# Fitting an antibody to an AlpA-family regulator

How do you grip a surface where greasy side chains sit right beside charged ones? That is the problem posed by this site on an AlpA-family transcriptional regulator from Pseudovibrio denitrificans. Its helices mix methionines and leucines with acidic residues, and its loops carry lysines and arginines. A binder has to cover the hydrophobic patches while compensating the polar groups it takes away from water.

Here is the target: MARMNDSDKVGTILLTLTELSEMMKLSFSRLWKLRKDCDKNGFPKPIRIHDGARGLRWRLDEVEIWMESRRTTSGI

And here is our starting antibody Fv: VH: EVQLVESGGGLVQPGGSLRLSCAASGYNFLMYSINWVRQAPGKGLEWMGWIHSFLGLTIYADSVKGRFTFSLDTSKSTAYLQMNSLRAEDTAVYYCARSLVSLYIDYWGQGTLVTVSS VL: DIQMTQSPSSLSASVGDRVTITCKASQNINNYLAWYQQKPGKAPKALIYSASKLQSGVPYRFSGSGSGTDFTLTISSLQPEDFATYYCQQRYNSYSTFGQGTKVEIK

Structure prediction before any mutation:
């Protein structure tokens, strides 16, 4: 994993569900299915930054690592 | 298939300006950053920085900070490199290359030549 | 900045030779290192990521090793198509730097 050091502001990027949906071009229903089945597919678990459903965030670096692991030429 | 195509290179006088384009296709443009890398004739690779296509976040190498600006038109899946106050030492082939923010470059364009000369 | 120093600057070798190229980082970069191949007049091509992982489509004669500050790219049996310049790149932080390159010439 290419990792940014902790003092690097880029290394702390967190995404809301809406941002994740827009960036990845995946519907909310598909993202919820990825999350529901994350023990099988490895999709990163969210971080809760406050109570309530709208407090969920995903680390960009974990999403990127997950995306890389799903390249068909490397993992079929 | 993933493609990155640079354009806009050419001959420019010292002190001039030039804008390069990097047209991306074959992948989800928003998921990746676009890196700019240059290579002076007969020299090695010099990383210039990157821009994230969704976030708009930029990082510049010190050598180009202040003179060069990265920008995007996400509706065209295109990144731009605006170069100002050009100097002879900016003569190079300019590559765009994609990477995930936290990961390595995986695809490179073929490059576009910029020559800064009287 | 993290400086990346490659050695040798150039080498000549015969088809079938085992070739090693080293890259040294000025500070610990864990395994956040990539290797690229560039043939004359062409764009670079990714070979190795995370110090030792082979990029898809790259022949198995290429391998990478190392962590921390000292890294090695190895070509186990040099082929004519391996004539190129090789670059390492660190990705430890938001700034990236390349090594100065190692030119591999075929005798």
């Amino acid at each position: 994993m290419a990792r940014m050091n902790d003092s690097d502001k880029v290394g702390t990027i967190l995404l809301t569900l809406t941002e994740l949906s827009e960036m990845m071009k995946l519907s909310f229903s598909r993202l919820w299915k990825l999350r529901k089945d994350c023990d099988k597919n490895g999709f990163p678990k969210p971080i809760r930054i406050h109570d309530g459903a709208r407090g969920l965030r995903w680390r960009l670096d974990e999403v990127e690592i997950w995306m890389e692991s799903r390249r068909t030429t490397s993992g079929i | 298939e993933v493609q990155l195509v640079e354009s806009g290179g050419g001959l420019v006088q010292p002190g001039g300006s030039l804008r390069l384009s990097c047209a991306a296709s074959g992948y989800n443009f928003l998921m990746y950053s676009i890196n700019w890398v240059r290579q002076a004739p007969g020299k090695g690779l010099e990383w210039m920085g990157w821009i994230h296509s969704f976030l708009g976040l930029t990082i510049y190498a010190d050598s180009v900070k202040g003179r060069f600006t990265f920008s995007l038109d996400t509706s065209k899946s295109t990144a731009y490199l605006q170069m100002n106050s050009l100097r002879a030492e900016d003569t190079a082939v300019y590559y765009c290359a994609r990477s995930l923010v936290s990961l390595y470059i995986d695809y490179w364009g073929q490059g576009t030549l910029v020559t800064v000369s009287s | 900045d993290i400086q990346m120093t490659q050695s040798p600057s150039s080498l000549s070798a015969s088809v079938g030779d085992r070739v090693t190229i080293t890259c040294k980082a000025s500070q610990n970069i864990n395994n956040y290192l990539a290797w690229y191949q560039q043939k004359p007049g062409k764009a670079p091509k990714a070979l190795i990521y995370s110090a030792s992982k082979l990029q898809s489509g790259v022949p198995y004669r290429f391998s990478g090793s190392g962590s921390g500050t000292d890294f090695t790219l190895t070509i186990s049996s040099l082929q004519p198509e391996d004539f190129a310049t090789y670059y390492c790149q660190q990705r430890y932080n938001s700034y990236s730097t390349f090594g100065q390159g190692t030119k591999v010439e075929i005798k």

Every structure and outcome here is a computed prediction, and none has been checked by experiment. H: and L: mark the binder's heavy and light chains, residues without a prefix belong to the target, and numbering runs sequentially along each chain.

At the start, CDR-H1 and CDR-H2 gather around Met23, CDR-H3 lies along Glu64 and Glu68, and CDR-L3 reaches Asp8. We compare each mutant with the template, meaning the best design so far.

## 1. H:Asn28→Asp

This variant is one to drop: it is predicted to bind far worse. In CDR-H1, the asparagine hydrogen-bonds to the backbone of Met23 and Met24 and rests against Lys25. With aspartate, no reliable pose emerges. A plausible reason is that the backbone needs a hydrogen-bond donor, which a carboxylate lacks.

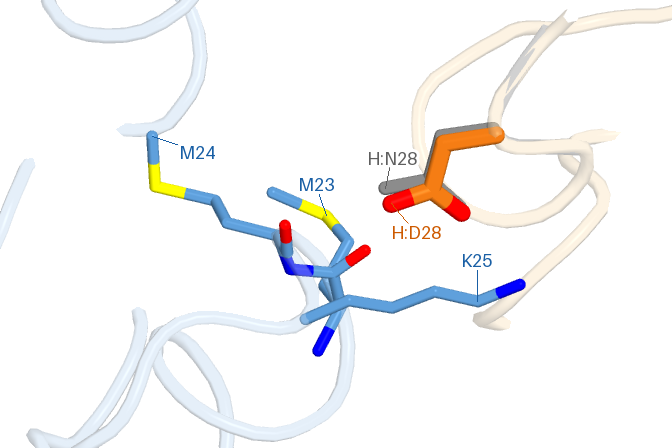
H:Asn28→Asp laid onto the earlier pose beside Met23, Met24 and Lys25, with the old side chain gray, the new one orange and target residues blue. Each close-up shows one of several predicted models, with close polar atoms joined by dashes; the discussion ignores those that don't recur across predictions.

## 2. L:Gln55→Leu

In this mutant, predicted binding is enhanced, and it becomes the template. Neither side chain at this CDR-L2 position keeps contact with the target, so the effect looks indirect. The pose shifts: H:Leu103 meets Glu64 and Ile65, and H:Leu57 meets Met4, while CDR-H1 gives up some contacts.

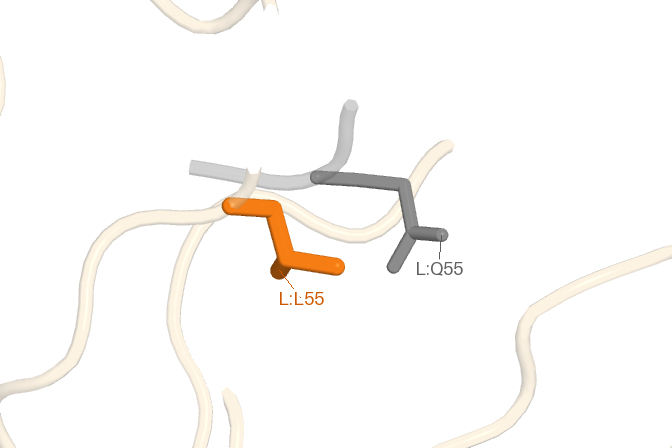
L:Gln55→Leu, with no target residue near enough to draw.

## 3. H:His52→Phe + H:Leu57→Asn

This variant is expected to bind about equally well, so the template stays. In CDR-H2, the histidine only grazes Met23, whereas phenylalanine settles against Ile13 and Leu60. Meanwhile, H:Leu57 leaves Met4 behind on becoming asparagine, which just brushes Ile13. The substitutions may offset each other, but this pair cannot tell us.

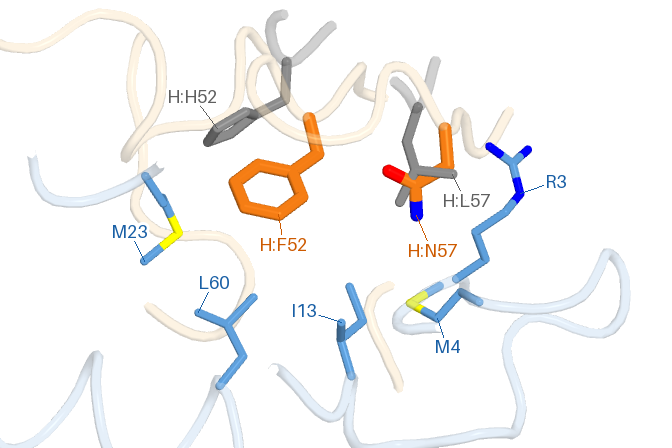
H:His52→Phe + H:Leu57→Asn with Arg3, Met4, Ile13, Met23 and Leu60.

## 4. H:Ser33→Ala + L:Asn93→Tyr

So here's the deal with this variant: it is predicted to bind better, and both substitutions go forward. Heavy position 33 has no stable target contact either way. In CDR-L3, the asparagine lies against Val10, while tyrosine lies against Lys9. Val10 now meets H:Val101 and H:Ser102 and forms a backbone hydrogen bond with L:Tyr92. The tyrosine is a tempting explanation, but the credit belongs to the pair.

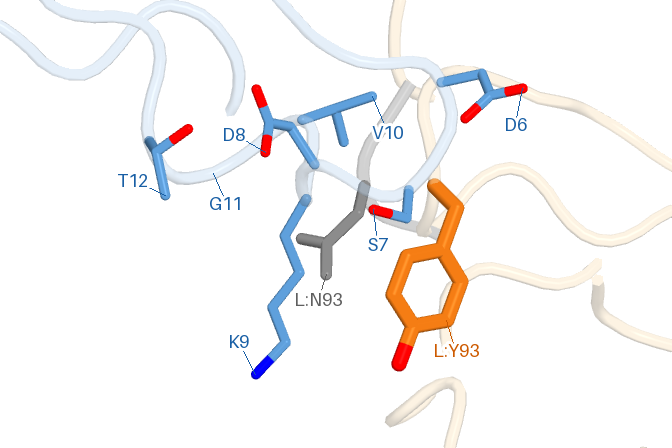
L:Asn93→Tyr with the target stretch from Asp6 to Thr12.

## 5. H:His52→Phe + L:Tyr93→Asn

This pair compromises predicted affinity, and we keep the template. Phenylalanine reaches Leu60 where histidine has no lasting contact, and light position 93 trades Lys9 for Gly11. The pose moves, separating H:Val101 and H:Ser102 from Val10. Undoing those recent gains may be the cost, although neither substitution is isolated.

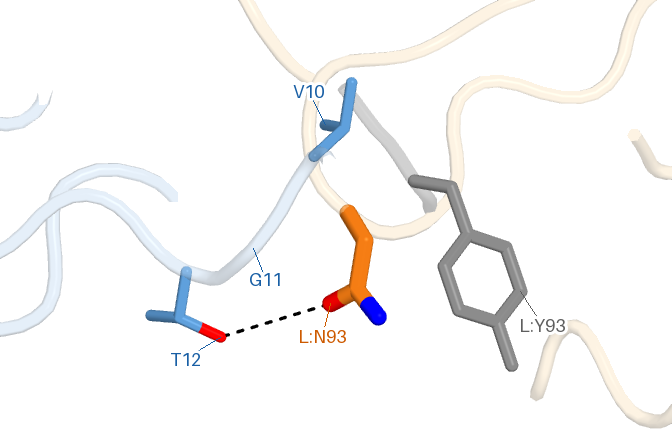
L:Tyr93→Asn with Val10, Gly11 and Thr12, the old binder laid onto the new pose.

## 6. H:Leu57→Asn

Set against the template, this variant's computed affinity comes out ahead, so we carry it forward. Leucine's contact with Met4 gives way to a faint touch on Ile13. As the pose shifts, L:Ile2 takes over Met4, L:Gln27 meets Arg3, and H:Leu55 moves from Leu60 to Leu15. Perhaps releasing Met4 lets the target's N-terminus settle on the light chain. Mutant 3 includes this substitution without a gain, so context seems to matter.

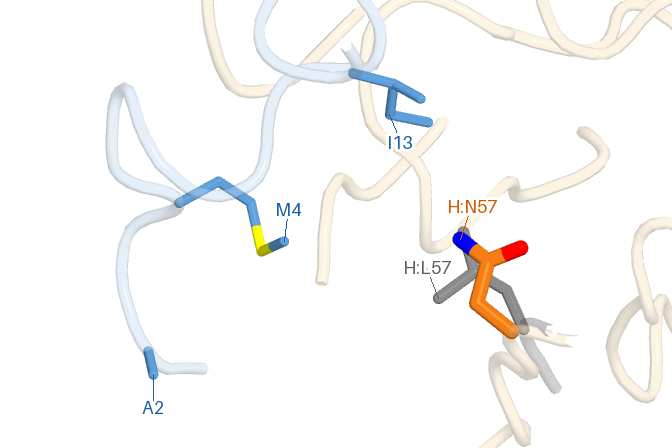
H:Leu57→Asn with Ala2, Met4 and Ile13.

## 7. H:Phe54→Gln

This variant is a drop, with far worse modelled binding. The CDR-H2 ring lies across Glu19, Glu22 and Met23. Glutamine instead hydrogen-bonds to Glu22, and the pose shifts. Remember that glutamate has a hydrocarbon stem: covering those stems and the methionine is probably worth more than a hydrogen bond that water could also supply.

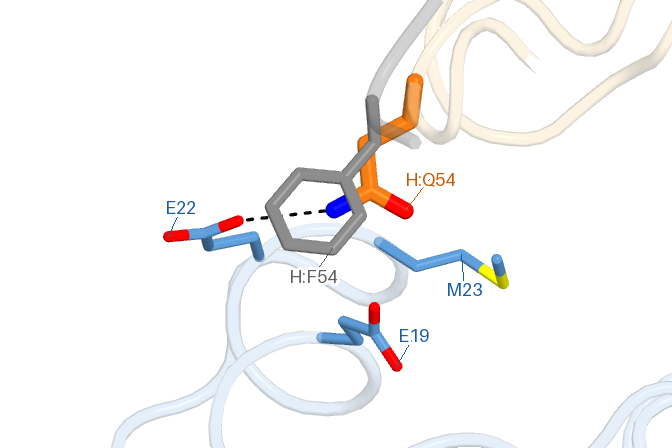
H:Phe54→Gln with Glu19, Glu22 and Met23.

## 8. L:Tyr95→Trp

In this mutant, predicted binding is sharply diminished, and the template stands. The CDR-L3 tyrosine only skims Met4, and tryptophan finds no stable contact, which hardly explains so large a loss. However, L:Gln27 lets go of Arg3 and Met4, so the larger ring may disturb how the N-terminus sits.

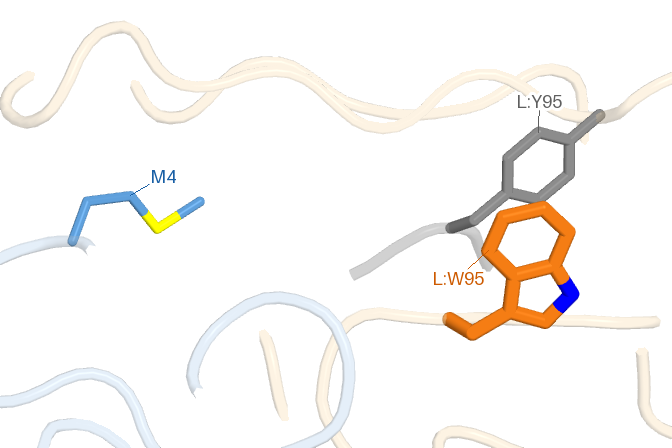
L:Tyr95→Trp with Met4.

## 9. H:Leu100→Lys

This variant is expected to bind far worse, so we leave it. Like leucine, the CDR-H3 lysine rests on Glu64, and it adds a salt bridge to Glu68. But the pose shifts, H:Met31 loses Met23, and light-chain contacts with Arg3 and Met4 break. The new charge pair apparently cannot pay for that rearrangement.

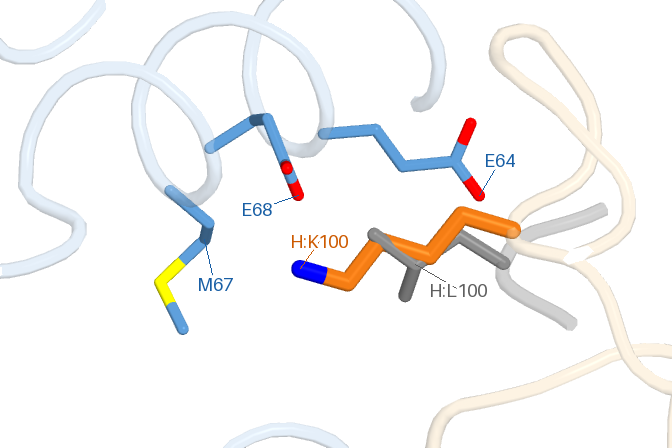
H:Leu100→Lys with Glu64, Met67 and Glu68.

## 10. H:Asn28→Gly + L:Tyr92→Gln

Here's the deal with this pair: predicted binding is far worse, and neither substitution stays. Glycine loses the asparagine's hold on the Met23 backbone and Lys25. Glutamine loses the tyrosine's packing and hydrogen bond with Lys9, along with the backbone bond to Val10. Separate parts of the interface give way together as the pose moves, so we cannot divide the blame.

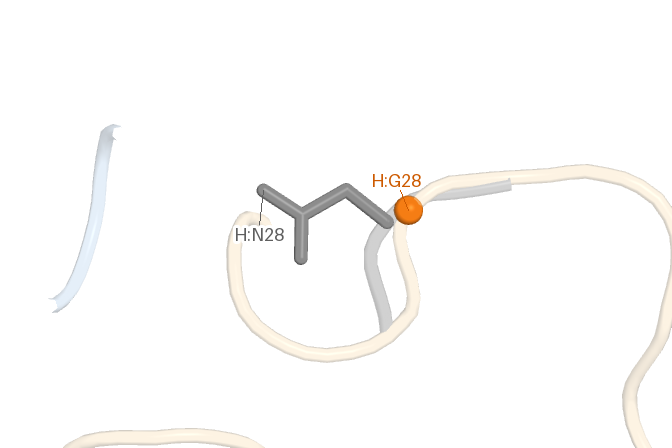
H:Asn28→Gly, the old binder laid onto the new pose, with no target residue near enough to draw.

## 11. H:Val101→Ser + H:Ser102→Tyr

These CDR-H3 substitutions severely compromise computed affinity, and the template is unchanged. Both positions keep their backbone hydrogen bonds to Glu64, while the side-chain bond passes from 102 to 101. Valine's packing against Val10 and Leu60 disappears, although tyrosine reaches Val10. The light chain also loses contacts with Arg3 and Met4. Either lost hydrophobic cover or added bulk could be responsible.

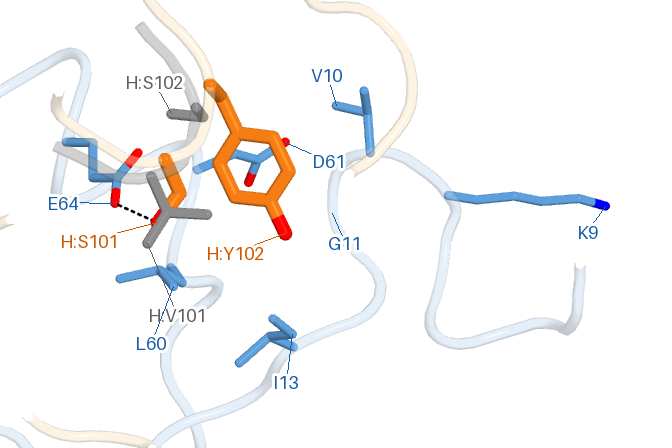
H:Val101→Ser + H:Ser102→Tyr with Lys9, Val10, Gly11, Ile13, Leu60, Asp61 and Glu64.

## 12. H:Arg98→Asp

Against the template, this variant's predicted affinity comes out far behind, and we discard it. The arginine sits near Arg71, so reversing its charge looks attractive on paper. Yet no dependable pose results, and the target contacts do not say why. Arginine at the base of CDR-H3 often supports the loop's shape, and it may do so here.

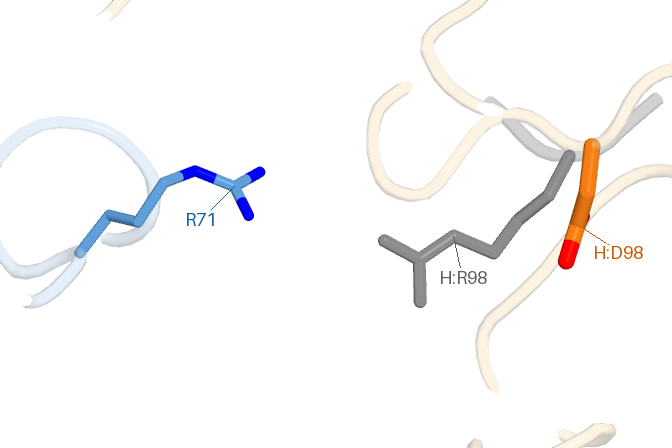
H:Arg98→Asp with Arg71.

## 13. L:Tyr92→Leu

This variant is another drop, predicted to bind worse. Leucine keeps neither the tyrosine's contacts with Lys9 nor its backbone bond to Val10. This time the position is tested alone. Since glutamine loses the same contacts, the site seems to favor an aromatic ring with a hydrogen-bonding tip.

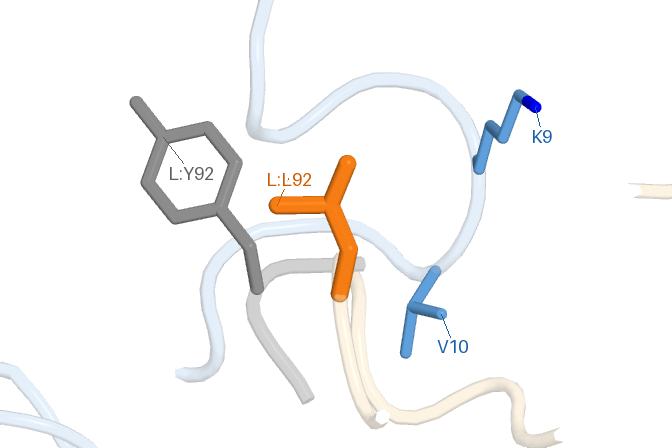
L:Tyr92→Leu with Lys9 and Val10.

## 14. L:Ser94→Arg

In this mutant, predicted binding is preserved, and the template keeps its serine. Arginine retains the CDR-L3 backbone bond to Asp8, lies against Asp8, Val10 and Ile13, and hydrogen-bonds to Thr12 and the Lys9 backbone. Why no gain? The cost of ordering and desolvating a long, charged side chain may cancel the benefit.

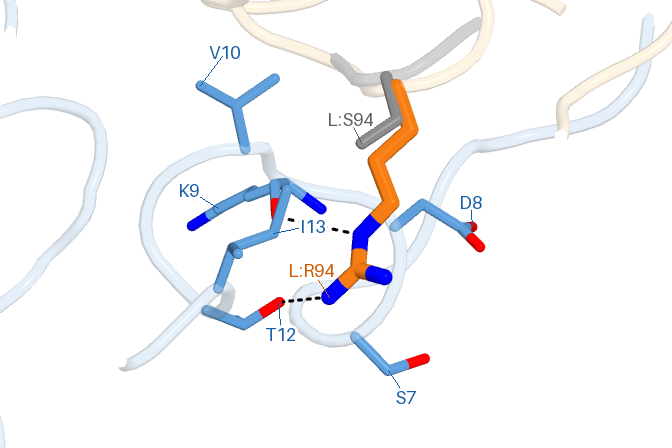
L:Ser94→Arg with Ser7, Asp8, Lys9, Val10, Thr12 and Ile13.

## 15. L:Tyr93→Ser

This variant is expected to bind worse, so tyrosine stays. In this template, its ring spans Met4, Asp8 and Lys9, whereas serine scarcely reaches Asp8 and Val10. The pose shifts, L:Ile2 loses Met4, and L:Gln27 loses Arg3. This single substitution supports the idea that the ring helps seat the target's N-terminal stretch.

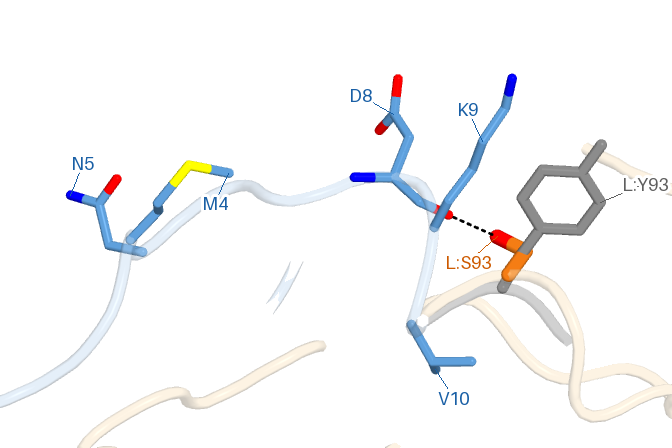
L:Tyr93→Ser with Met4, Asn5, Asp8, Lys9 and Val10.

## What this target wants

The best design is mutant 6, carrying H:Ser33→Ala + H:Leu57→Asn + L:Gln55→Leu + L:Asn93→Tyr. It is predicted to bind far better than the start, and its interface is modelled with confidence.

Here is its sequence: VH: EVQLVESGGGLVQPGGSLRLSCAASGYNFLMYAINWVRQAPGKGLEWMGWIHSFLGNTIYADSVKGRFTFSLDTSKSTAYLQMNSLRAEDTAVYYCARSLVSLYIDYWGQGTLVTVSS VL: DIQMTQSPSSLSASVGDRVTITCKASQNINNYLAWYQQKPGKAPKALIYSASKLLSGVPYRFSGSGSGTDFTLTISSLQPEDFATYYCQQRYYSYSTFGQGTKVEIK

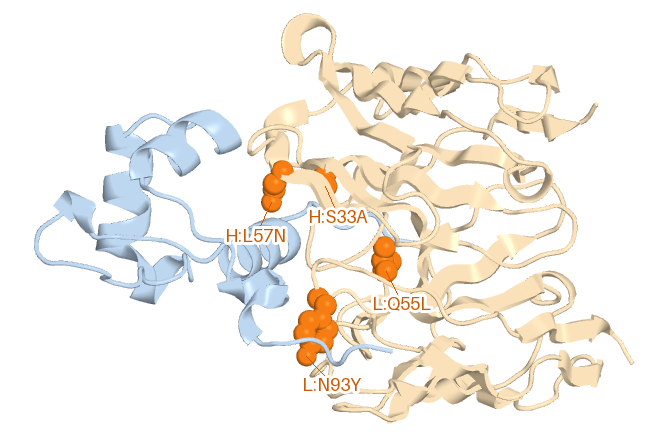
The final complex, with the target pale blue, the binder pale orange and side chains that differ from the start as orange spheres.

Around Met23, the predictions favor a hydrogen-bond donor at H:Asn28 and an aromatic face at H:Phe54. Along the acidic helix, they favor a CDR-H3 with an uncharged tip: hydrophobic H:Leu100 and H:Val101, small H:Ser102, and hydrogen bonds to Glu64. H:Tyr104 bonds to Glu68 and H:Asp106 pairs with Arg71, though neither is varied here.

At the target's N-terminal stretch, they favor the rings of L:Tyr92 and L:Tyr93, backbone bonds to Asp8 and Val10, and L:Ile2 and L:Gln27 against Met4. Light position 94 accepts serine or arginine. L:Leu55 and H:Asn57 appear to help indirectly, through the pose.

The predictions disfavor aspartate at heavy positions 28 and 98, lysine at heavy 100, tryptophan at light 95, and replacing the contacting aromatic rings. A new hydrogen bond or salt bridge appears to be a poor trade when it unsettles the packing around it.